Biochemist: The target is a DUF4936 family protein from Betaproteobacteria bacterium, and the binder is a nanobody. Both chains are numbered sequentially.
Target, possibly one domain of the protein: MEHWFVYYKLPQREALALLPRLREMIDTVATATGVRARLLRKLGNETEPTTLMETYERIDDAAAFDAALRDALARAALPAAALQARRTERFGDL
Starting nanobody: EVQLVESGGGLVQAGGSLRLSCVASGITISNDLMAWYRQPPGNERDWVATIIDGRKNYADSVKGRFTVSRDNAKNTLYLQMNSLEPEDTATYYCWDYAANIWGQGTLVTVSS

Backbone model:
């Protein structure tokens, strides 16, 4: 199974304002695909900018998951700052 | 090398129309998630429209006036802008999800 970790840095105020939209987006993906989706914040240093992470775990069909994520992103209308910094890392089970 | 190049911007009177193009090279854009954003002078880059496959979404401020479309044969994304208003003045950028890249932008100026 695959696991995807998607992260980006935003100023804290912008990150907080975006949380409801991000929650709705990842819940839509989870409902459509059955993956475990979470939204996390990097801890430790409370410095700007804030790092947010979307986690998508237990992905059985990566192509179907990617299609569902793209569809949810199309509707989410994320700010350009979140897209410009967006990075994705894919992991497999050991 | 993957590139997006916008064109079609210019000066237009309020009430007029423009058609923007975003030509992709180094990647096939068919069925991919793509979007138009715009950056008004001195402001942040705001979402305008999204297309994925044949599905389209628009910001409320442009709904009914702007149409996003894609020509797979020309590997080109379009934004048809009708009933232009001074508030539509901005640099317009296209974005591609798969490559996570932006074009350099095309300036649209709407005069009253």
């Amino acid at each position: 199974m695959e696991h995807w970790f998607v992260y980006y840095k935003l100023p804290q105020r912008e990150a907080l304002a975006l949380l409801p939209r991000l929650r709705e987006m990842i819940d839509t993906v989870a409902t459509a695909t059955g993956v475990r989706a979470r939204l996390l914040r990097k801890l430790g240093n409370e410095t700007e900018p804030t790092t947010l992470m979307e986690t998508y775990e237990r992905i059985d069909d990566a192509a179907a998951f990617d299609a569902a994520l793209r569809d949810a992103l199309a509707r989410a209308a994320l700010p350009a700052a979140a897209l410009q910094a967006r990075r994705t890392e894919r992991f497999g089970d050991l | 090398e993957v590139q997006l190049v916008e064109s079609g911007g210019g000066l237009v009177q309020a009430g007029g129309s423009l058609r923007l193009s975003c030509v992709a090279s180094g990647i096939t854009i068919s069925n991919d998630l793509m979007a138009w954003y715009r950056q008004p002078p001195g402001n942040e880059r705001d979402w305008v429209a999204t297309i994925i496959d044949g599905r389209k979404n628009y910001a409320d401020s442009v709904k009914g006036r702007f149409t996003v479309s894609r020509d797979n044969a020309k590997n080109t994304l379009y934004l048809q802008m009708n009933s232009l208003e001074p508030e539509d003045t901005a640099t317009y950028y296209c974005w591609d999800y798969a490559a996570n890249i932006w074009g350099q932008g095309t300036l649209v100026t709407v005069s009253s």
Every structure and outcome we discuss is computed, inferred from a structure prediction model's own confidence in the interface, and none is measured.

Biochemist: The first step is N100L, in CDR3. Does this variant outperform the working design at binding?

Structural biologist: No, it is predicted to underperform by a wide margin. The Asn100 side chain hydrogen-bonds to the backbone of the target's Arg86. With Leu100, the model no longer settles on a placement for the nanobody. Leucine's side chain cannot hydrogen-bond, which probably matters here. Asn100 stays.

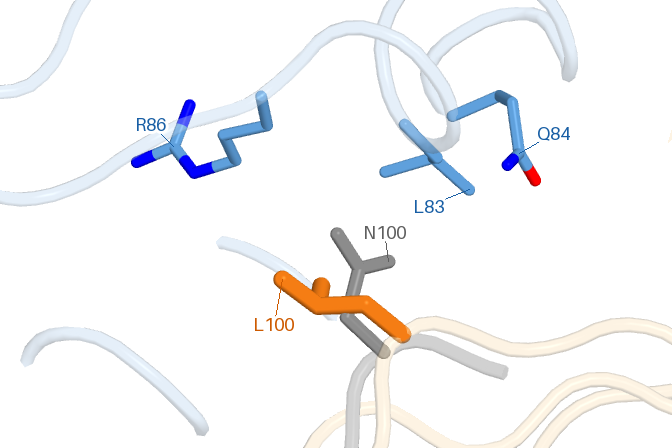
Close-up of N100L, with the old side chain in gray, the new one in orange and the target's Leu83, Gln84 and Arg86 in blue. The close-ups each come from a single predicted structure, whose polar contacts are dashed; the description keeps to bonds found in a majority of the models.

Biochemist: Next is D32N+Y97D, one change in CDR1 and one in CDR3. How is the favourability of binding affected?

Structural biologist: It is predicted to go down sharply. In the working design, Asp32 forms a salt bridge with the target's Arg70, while Tyr97 packs against Arg70 and Leu73 and hydrogen-bonds to Asp66. The double variant has no dependable pose. Asn32 has no charge to offer Arg70, and Asp97 would put a negative charge near Asp66, so either change could be harmful. The pair cannot tell us which is, and neither is kept.

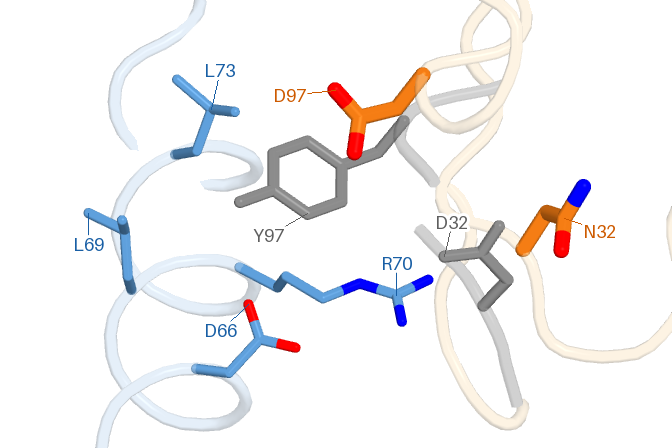
Close-up of D32N and Y97D, with the target's Asp66, Leu69, Arg70 and Leu73.

Biochemist: Now D32P, on its own in CDR1. For binding to the target, is it an upgrade or a downgrade?

Structural biologist: A downgrade, and a large one by the model's reckoning. Asp32 again starts out paired with the target's Arg70, and with Pro32 the predicted complex loses its definition. Proline carries no charge, so the salt bridge cannot form, which is the likeliest reason. Asp32 remains.

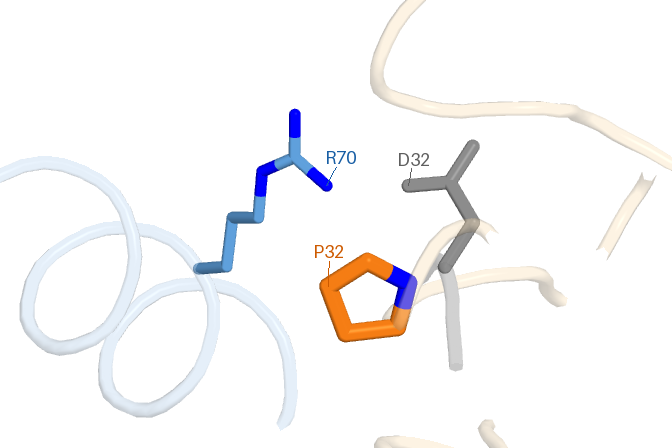
Close-up of D32P, laid onto the earlier design's pose, with the target's Arg70.

Biochemist: The next step is A98P, in CDR3, beside Tyr97. Does it outperform the working design?

Structural biologist: Yes, it is predicted to outperform it, by a plain margin. Ala98 makes only slight contact with the target's Arg70, and Pro98 has no lasting contact at all. Elsewhere, the backbone of the binder's Asn31 gains a hydrogen bond to Arg70, while Tyr97 loses its hydrogen bond to Asp66. That exchange doesn't clearly explain the gain, though proline may help by stiffening the loop. Pro98 joins the working design.

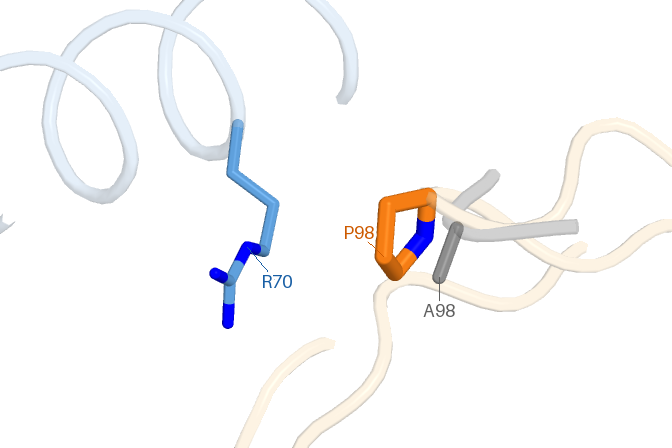
Close-up of A98P, with the target's Arg70.

Biochemist: With Pro98 in place, the step is L33Y+Y97K, in CDR1 and CDR3. What happens to the favourability of binding?

Structural biologist: It is expected to fall steeply. Leu33 packs against the target's Leu73 and Ala74, and Tyr97 lies against Arg70 and Leu73. Once both are replaced, the model finds no convincing arrangement. Lys97 would bring a positive charge close to Arg70, a plausible source of repulsion, but Tyr33 may share the blame. Leu33 and Tyr97 are both retained.

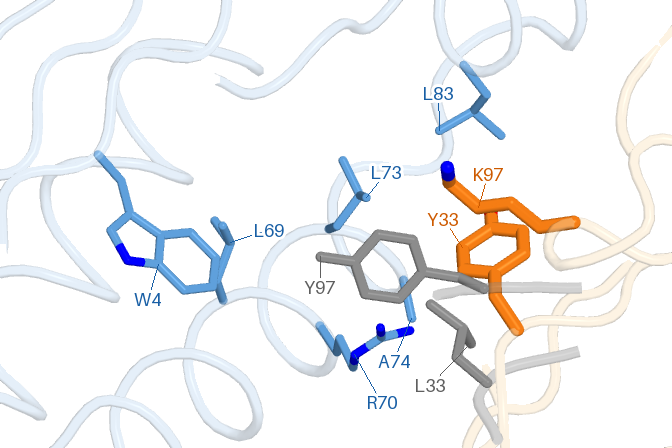
Close-up of L33Y and Y97K, with the target's Trp4, Leu69, Arg70, Leu73, Ala74 and Leu83.

Biochemist: Consider L33P+R55D, in CDR1 and CDR2. Upgrade or downgrade?

Structural biologist: An upgrade, and a plain one, according to the prediction. Arg55 has a salt bridge with the target's Asp71 but sits close to Arg75, which has the same charge. Asp55 pairs with Arg75 instead, so relief of that repulsion may contribute. Meanwhile, Pro33 swaps Leu33's contacts with Leu73 and Ala74 for one with Arg70, and Tyr97 shifts from Arg70 onto Ala74. The two changes arrive together, so neither earns sole credit. Both are carried forward.

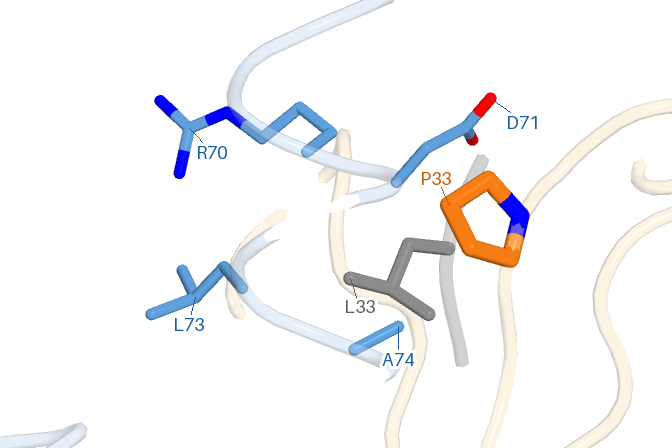
Close-up of L33P, with the target's Arg70, Asp71, Leu73 and Ala74.

Biochemist: The next change is D53G, also in CDR2. Does it outperform the working design?

Structural biologist: No, the two are predicted to perform alike. Asp53 has no steady contact with the target, and neither does Gly53. Tyr97 regains some packing on Arg70, without a visible benefit. Removing a side chain that touches nothing would be expected to matter little. Asp53 stays.

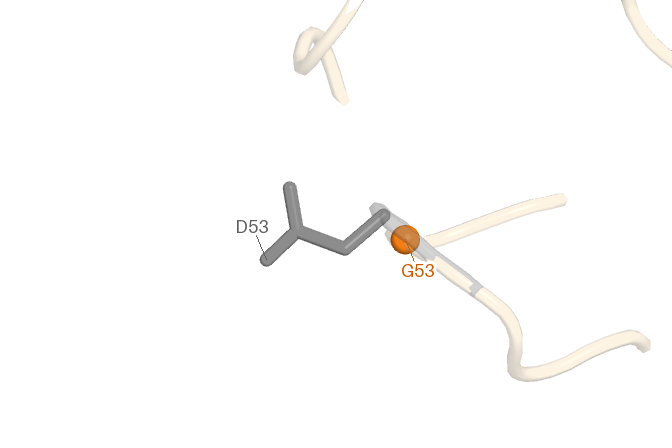
Close-up of D53G, where no target residue is close enough to be drawn.

Biochemist: Y97Q comes next, a single change in CDR3. How does it affect the favourability of binding?

Structural biologist: Favourability is predicted to drop a long way. Tyr97 now packs against the target's Leu73, Ala74 and Leu83, a largely nonpolar patch. With Gln97, the model can't place the binder with confidence. Glutamine is polar and lacks the aromatic ring, so it probably covers that patch poorly. This change stands alone, so the predicted loss belongs to position 97. Tyr97 is kept.

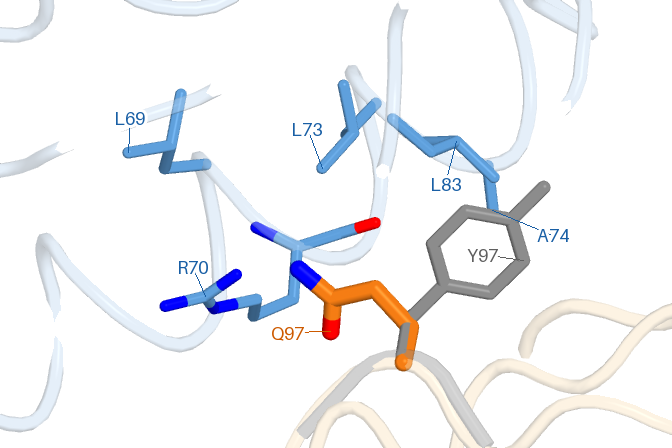
Close-up of Y97Q, laid onto the earlier design's pose, with the target's Leu69, Arg70, Leu73, Ala74 and Leu83.

Biochemist: What about I52Q+Y97Q, which adds a CDR2 change to that one? Is it an upgrade or a downgrade?

Structural biologist: A downgrade, again predicted to be large. Ile52 packs against the target's Ala74 and Arg75, and Tyr97 holds its nonpolar patch. The double variant yields no reliable interface. Y97Q is already predicted to be damaging alone, so this step says little about Gln52 itself. Neither change is adopted.

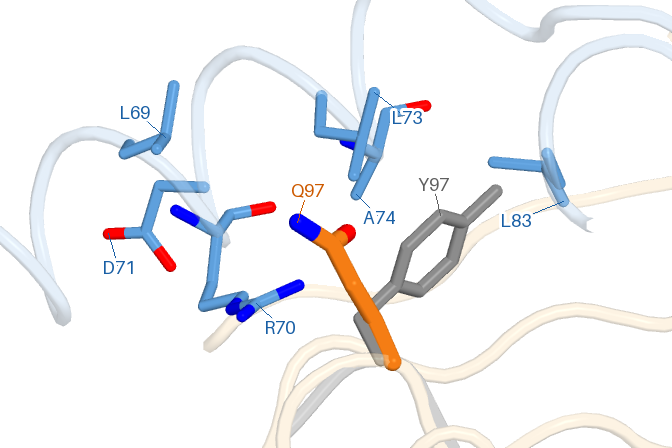
Close-up of Y97Q from the I52Q+Y97Q variant, laid onto the earlier design's pose, with the target's Leu69, Arg70, Asp71, Leu73, Ala74 and Leu83.

Biochemist: The same two positions change in I52L+Y97V, this time to nonpolar residues. Does that outperform the working design?

Structural biologist: No, it is predicted to underperform badly. The packing of Ile52 on Ala74 and Arg75, and of Tyr97 on Leu73, Ala74 and Leu83, gives way to an uncertain pose. Valine is nonpolar but much smaller than tyrosine and has no ring, so it may leave part of the patch uncovered. Leu52 could also be at fault. Ile52 and Tyr97 stay.

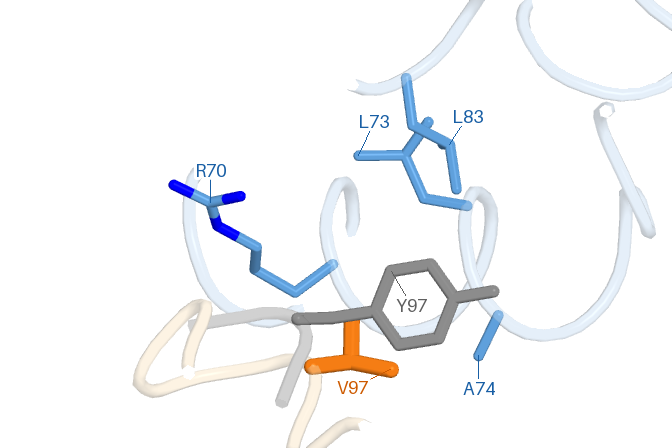
Close-up of Y97V, with the target's Arg70, Leu73, Ala74 and Leu83.

Biochemist: Then there is Y97R+P98K, two neighbours in CDR3. What is the effect on favourability?

Structural biologist: The model has it going down sharply. Tyr97 supplies the packing described before, and Pro98 only grazes the target's Arg70. After the change, no trustworthy pose remains. Two added positive charges near Arg70 probably repel it, on top of losing the tyrosine ring. The working design is unchanged.

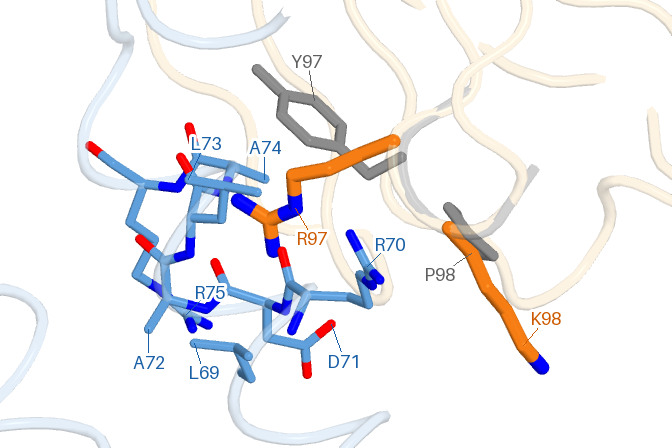
Close-up of Y97R and P98K, laid onto the earlier design's pose, with the target's Leu69, Arg70, Asp71, Ala72, Leu73, Ala74 and Arg75.

Biochemist: T50V+P98W is next, in CDR2 and CDR3. Upgrade or downgrade?

Structural biologist: A downgrade, predicted to be large. Here the binder is modelled in a different place on the target. Thr50 had packed on Ala74, but Val50 now meets Leu16, and the backbone of Trp98 hydrogen-bonds to Arg23. Bulky Trp98 may not fit the original arrangement, though the pair leaves that open. Thr50 and Pro98 are retained.

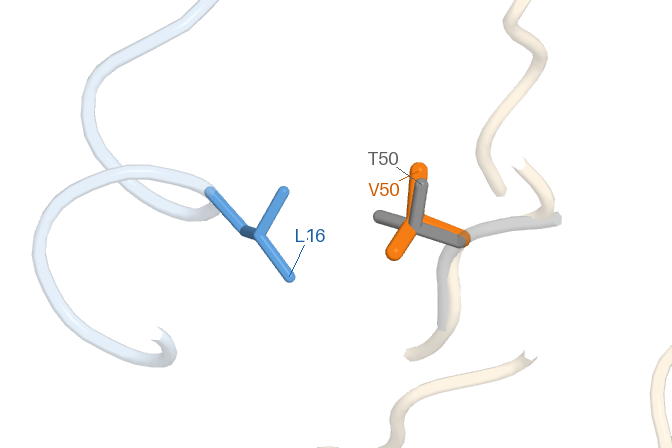
Close-up of T50V, with the old binder laid onto the new pose and the target's Leu16.

Biochemist: Now I52L by itself, in CDR2. Does it outperform the working design?

Structural biologist: No, it is predicted to fall far short. Ile52 packs on the target's Ala74 and Arg75, yet with Leu52 the interface is no longer defined. Both side chains are nonpolar and equal in size, so the difference probably lies in shape: isoleucine branches nearer the backbone. Ile52 stays.

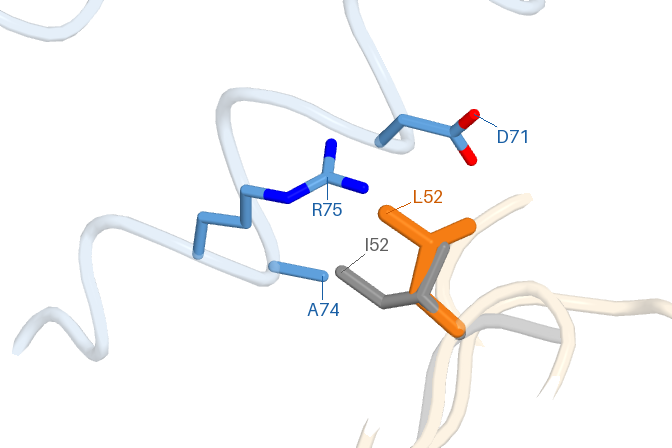
Close-up of I52L, laid onto the earlier design's pose, with the target's Asp71, Ala74 and Arg75.

Biochemist: The next step is Y97P+N100T, both in CDR3. How does favourability respond?

Structural biologist: It is predicted to go down by a large amount. Tyr97 has its packing on Leu73, Ala74 and Leu83 to lose, whereas Asn100 now has only a marginal contact with Arg70. The variant has no settled pose. Loss of the tyrosine ring is the likelier cause, but Thr100 isn't cleared. Both original residues remain.

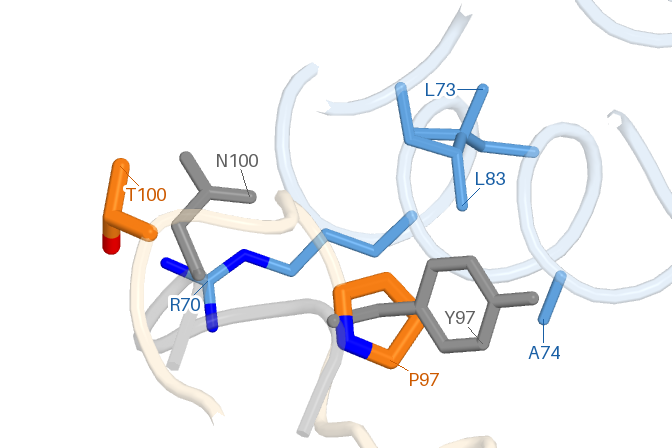
Close-up of Y97P and N100T, with the target's Arg70, Leu73, Ala74 and Leu83.

Biochemist: Consider N57M, towards the end of CDR2. Is it an upgrade or a downgrade?

Structural biologist: Neither; the model calls it a sideways move. Asn57 has no steady contact, while Met57 packs on the target's Arg75. Against that, Ile52 loses its packing on Ala74, and Asp53 comes close to Asp71, which has the same charge. The gain and the losses may roughly cancel. Asn57 is kept.

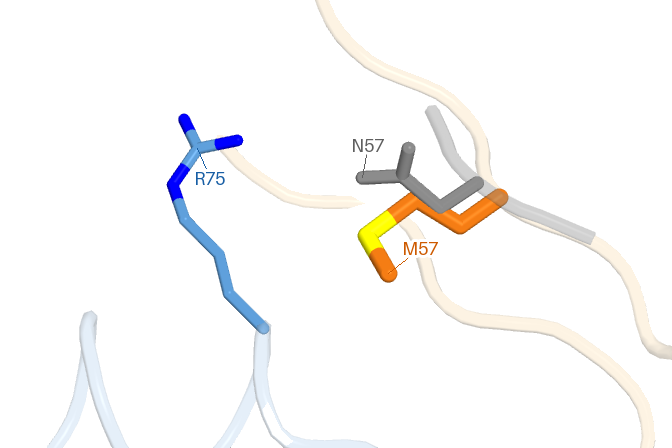
Close-up of N57M, with the target's Arg75.

Biochemist: I52N+Y97L returns to CDR2 and CDR3. Does it outperform the working design?

Structural biologist: No, a much weaker result is predicted. Ile52's contacts with Ala74 and Arg75 and Tyr97's with Leu73, Ala74 and Leu83 are replaced by an unresolved pose. Asn52 is polar where a nonpolar side chain had packed, and Leu97 has no ring. Either could be responsible, and neither is taken up.

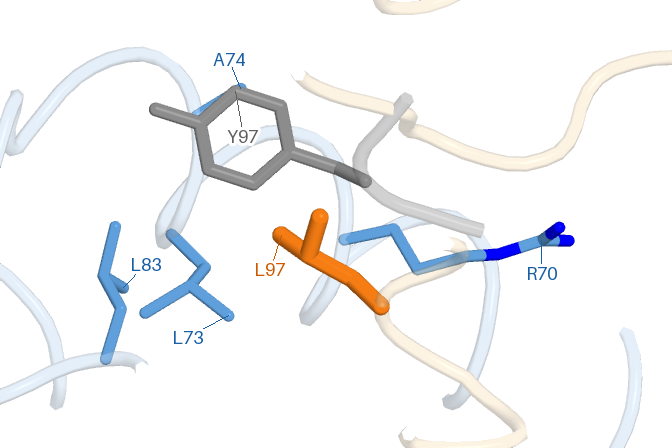
Close-up of Y97L, with the target's Arg70, Leu73, Ala74 and Leu83.

Biochemist: And I52V+K56T, both in CDR2? How is the favourability of binding affected?

Structural biologist: It is predicted to go up, by a plain margin. Val52 still packs on the target's Arg75 but trades Ala74 for Asp71. Neither Lys56 nor Thr56 has a steady contact. Pro33 gains packing on Asp71, while Thr50 loses Ala74 and Asp53 moves near the like-charged Asp71. These mixed contacts don't fully explain the gain, and the two changes can't be separated. Both enter the working design.

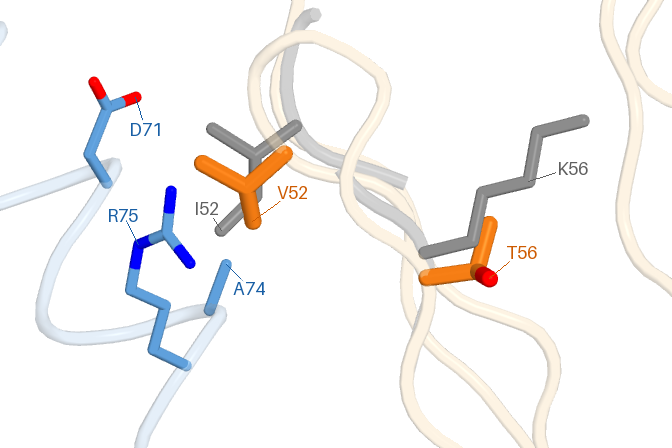
Close-up of I52V and K56T, with the target's Asp71, Ala74 and Arg75.

Biochemist: So which design is the best overall?

Structural biologist: The one we have just reached, which carries A98P, L33P+R55D and I52V+K56T. It is predicted to be far better than the start, with a confident interface.
Final nanobody: EVQLVESGGGLVQAGGSLRLSCVASGITISNDPMAWYRQPPGNERDWVATIVDGDTNYADSVKGRFTVSRDNAKNTLYLQMNSLEPEDTATYYCWDYPANIWGQGTLVTVSS

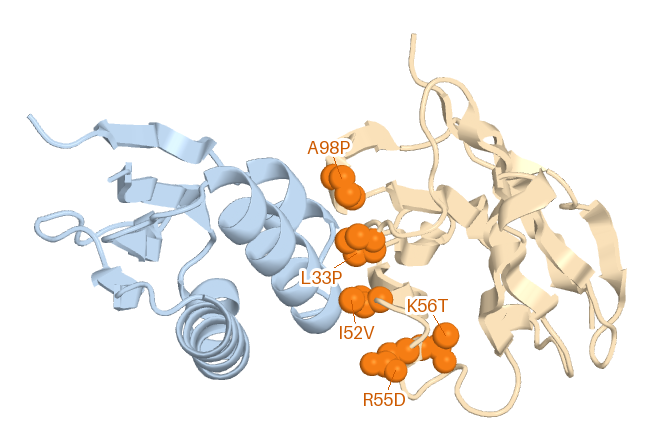
The whole final complex, with the target in pale blue, the binder in pale orange and the side chains that differ from the start as orange spheres.

Biochemist: What does this target want from a binder?

Structural biologist: The predictions favor a broad aromatic side chain at position 97, over the target's Leu73, Ala74 and Leu83. Tyr97 is the only residue that holds up there, and glutamine fails even alone. The other replacements came with partners, so their evidence is weaker.

At position 52, they favor a compact nonpolar side chain branched close to the backbone. Isoleucine and valine work, valine having been seen only with Thr56, while leucine alone fails. At position 55, a negative charge suits the target's Arg75, though Asp55 arrived with Pro33. Proline is favored at 98, and the bulky or charged replacements fared badly in company with other changes.

Asp32 and Asn100 are best left alone. Single changes to each were predicted to be very harmful early on, though neither residue is among the main contacts of the final interface. Positions 53 and 57 look tolerant of the one change tried at each.

Biochemist: And the rest of the surface?

Structural biologist: Tyr37, Arg45, Trp47, Trp95 and Trp102 cover the target's stretch from Ala77 to Gln84, mostly with aromatic rings. None of them was varied, so keeping them is a cautious choice rather than a tested one. The main things to avoid are added positive charge near Arg70 and Arg75, and loss of the ring at position 97.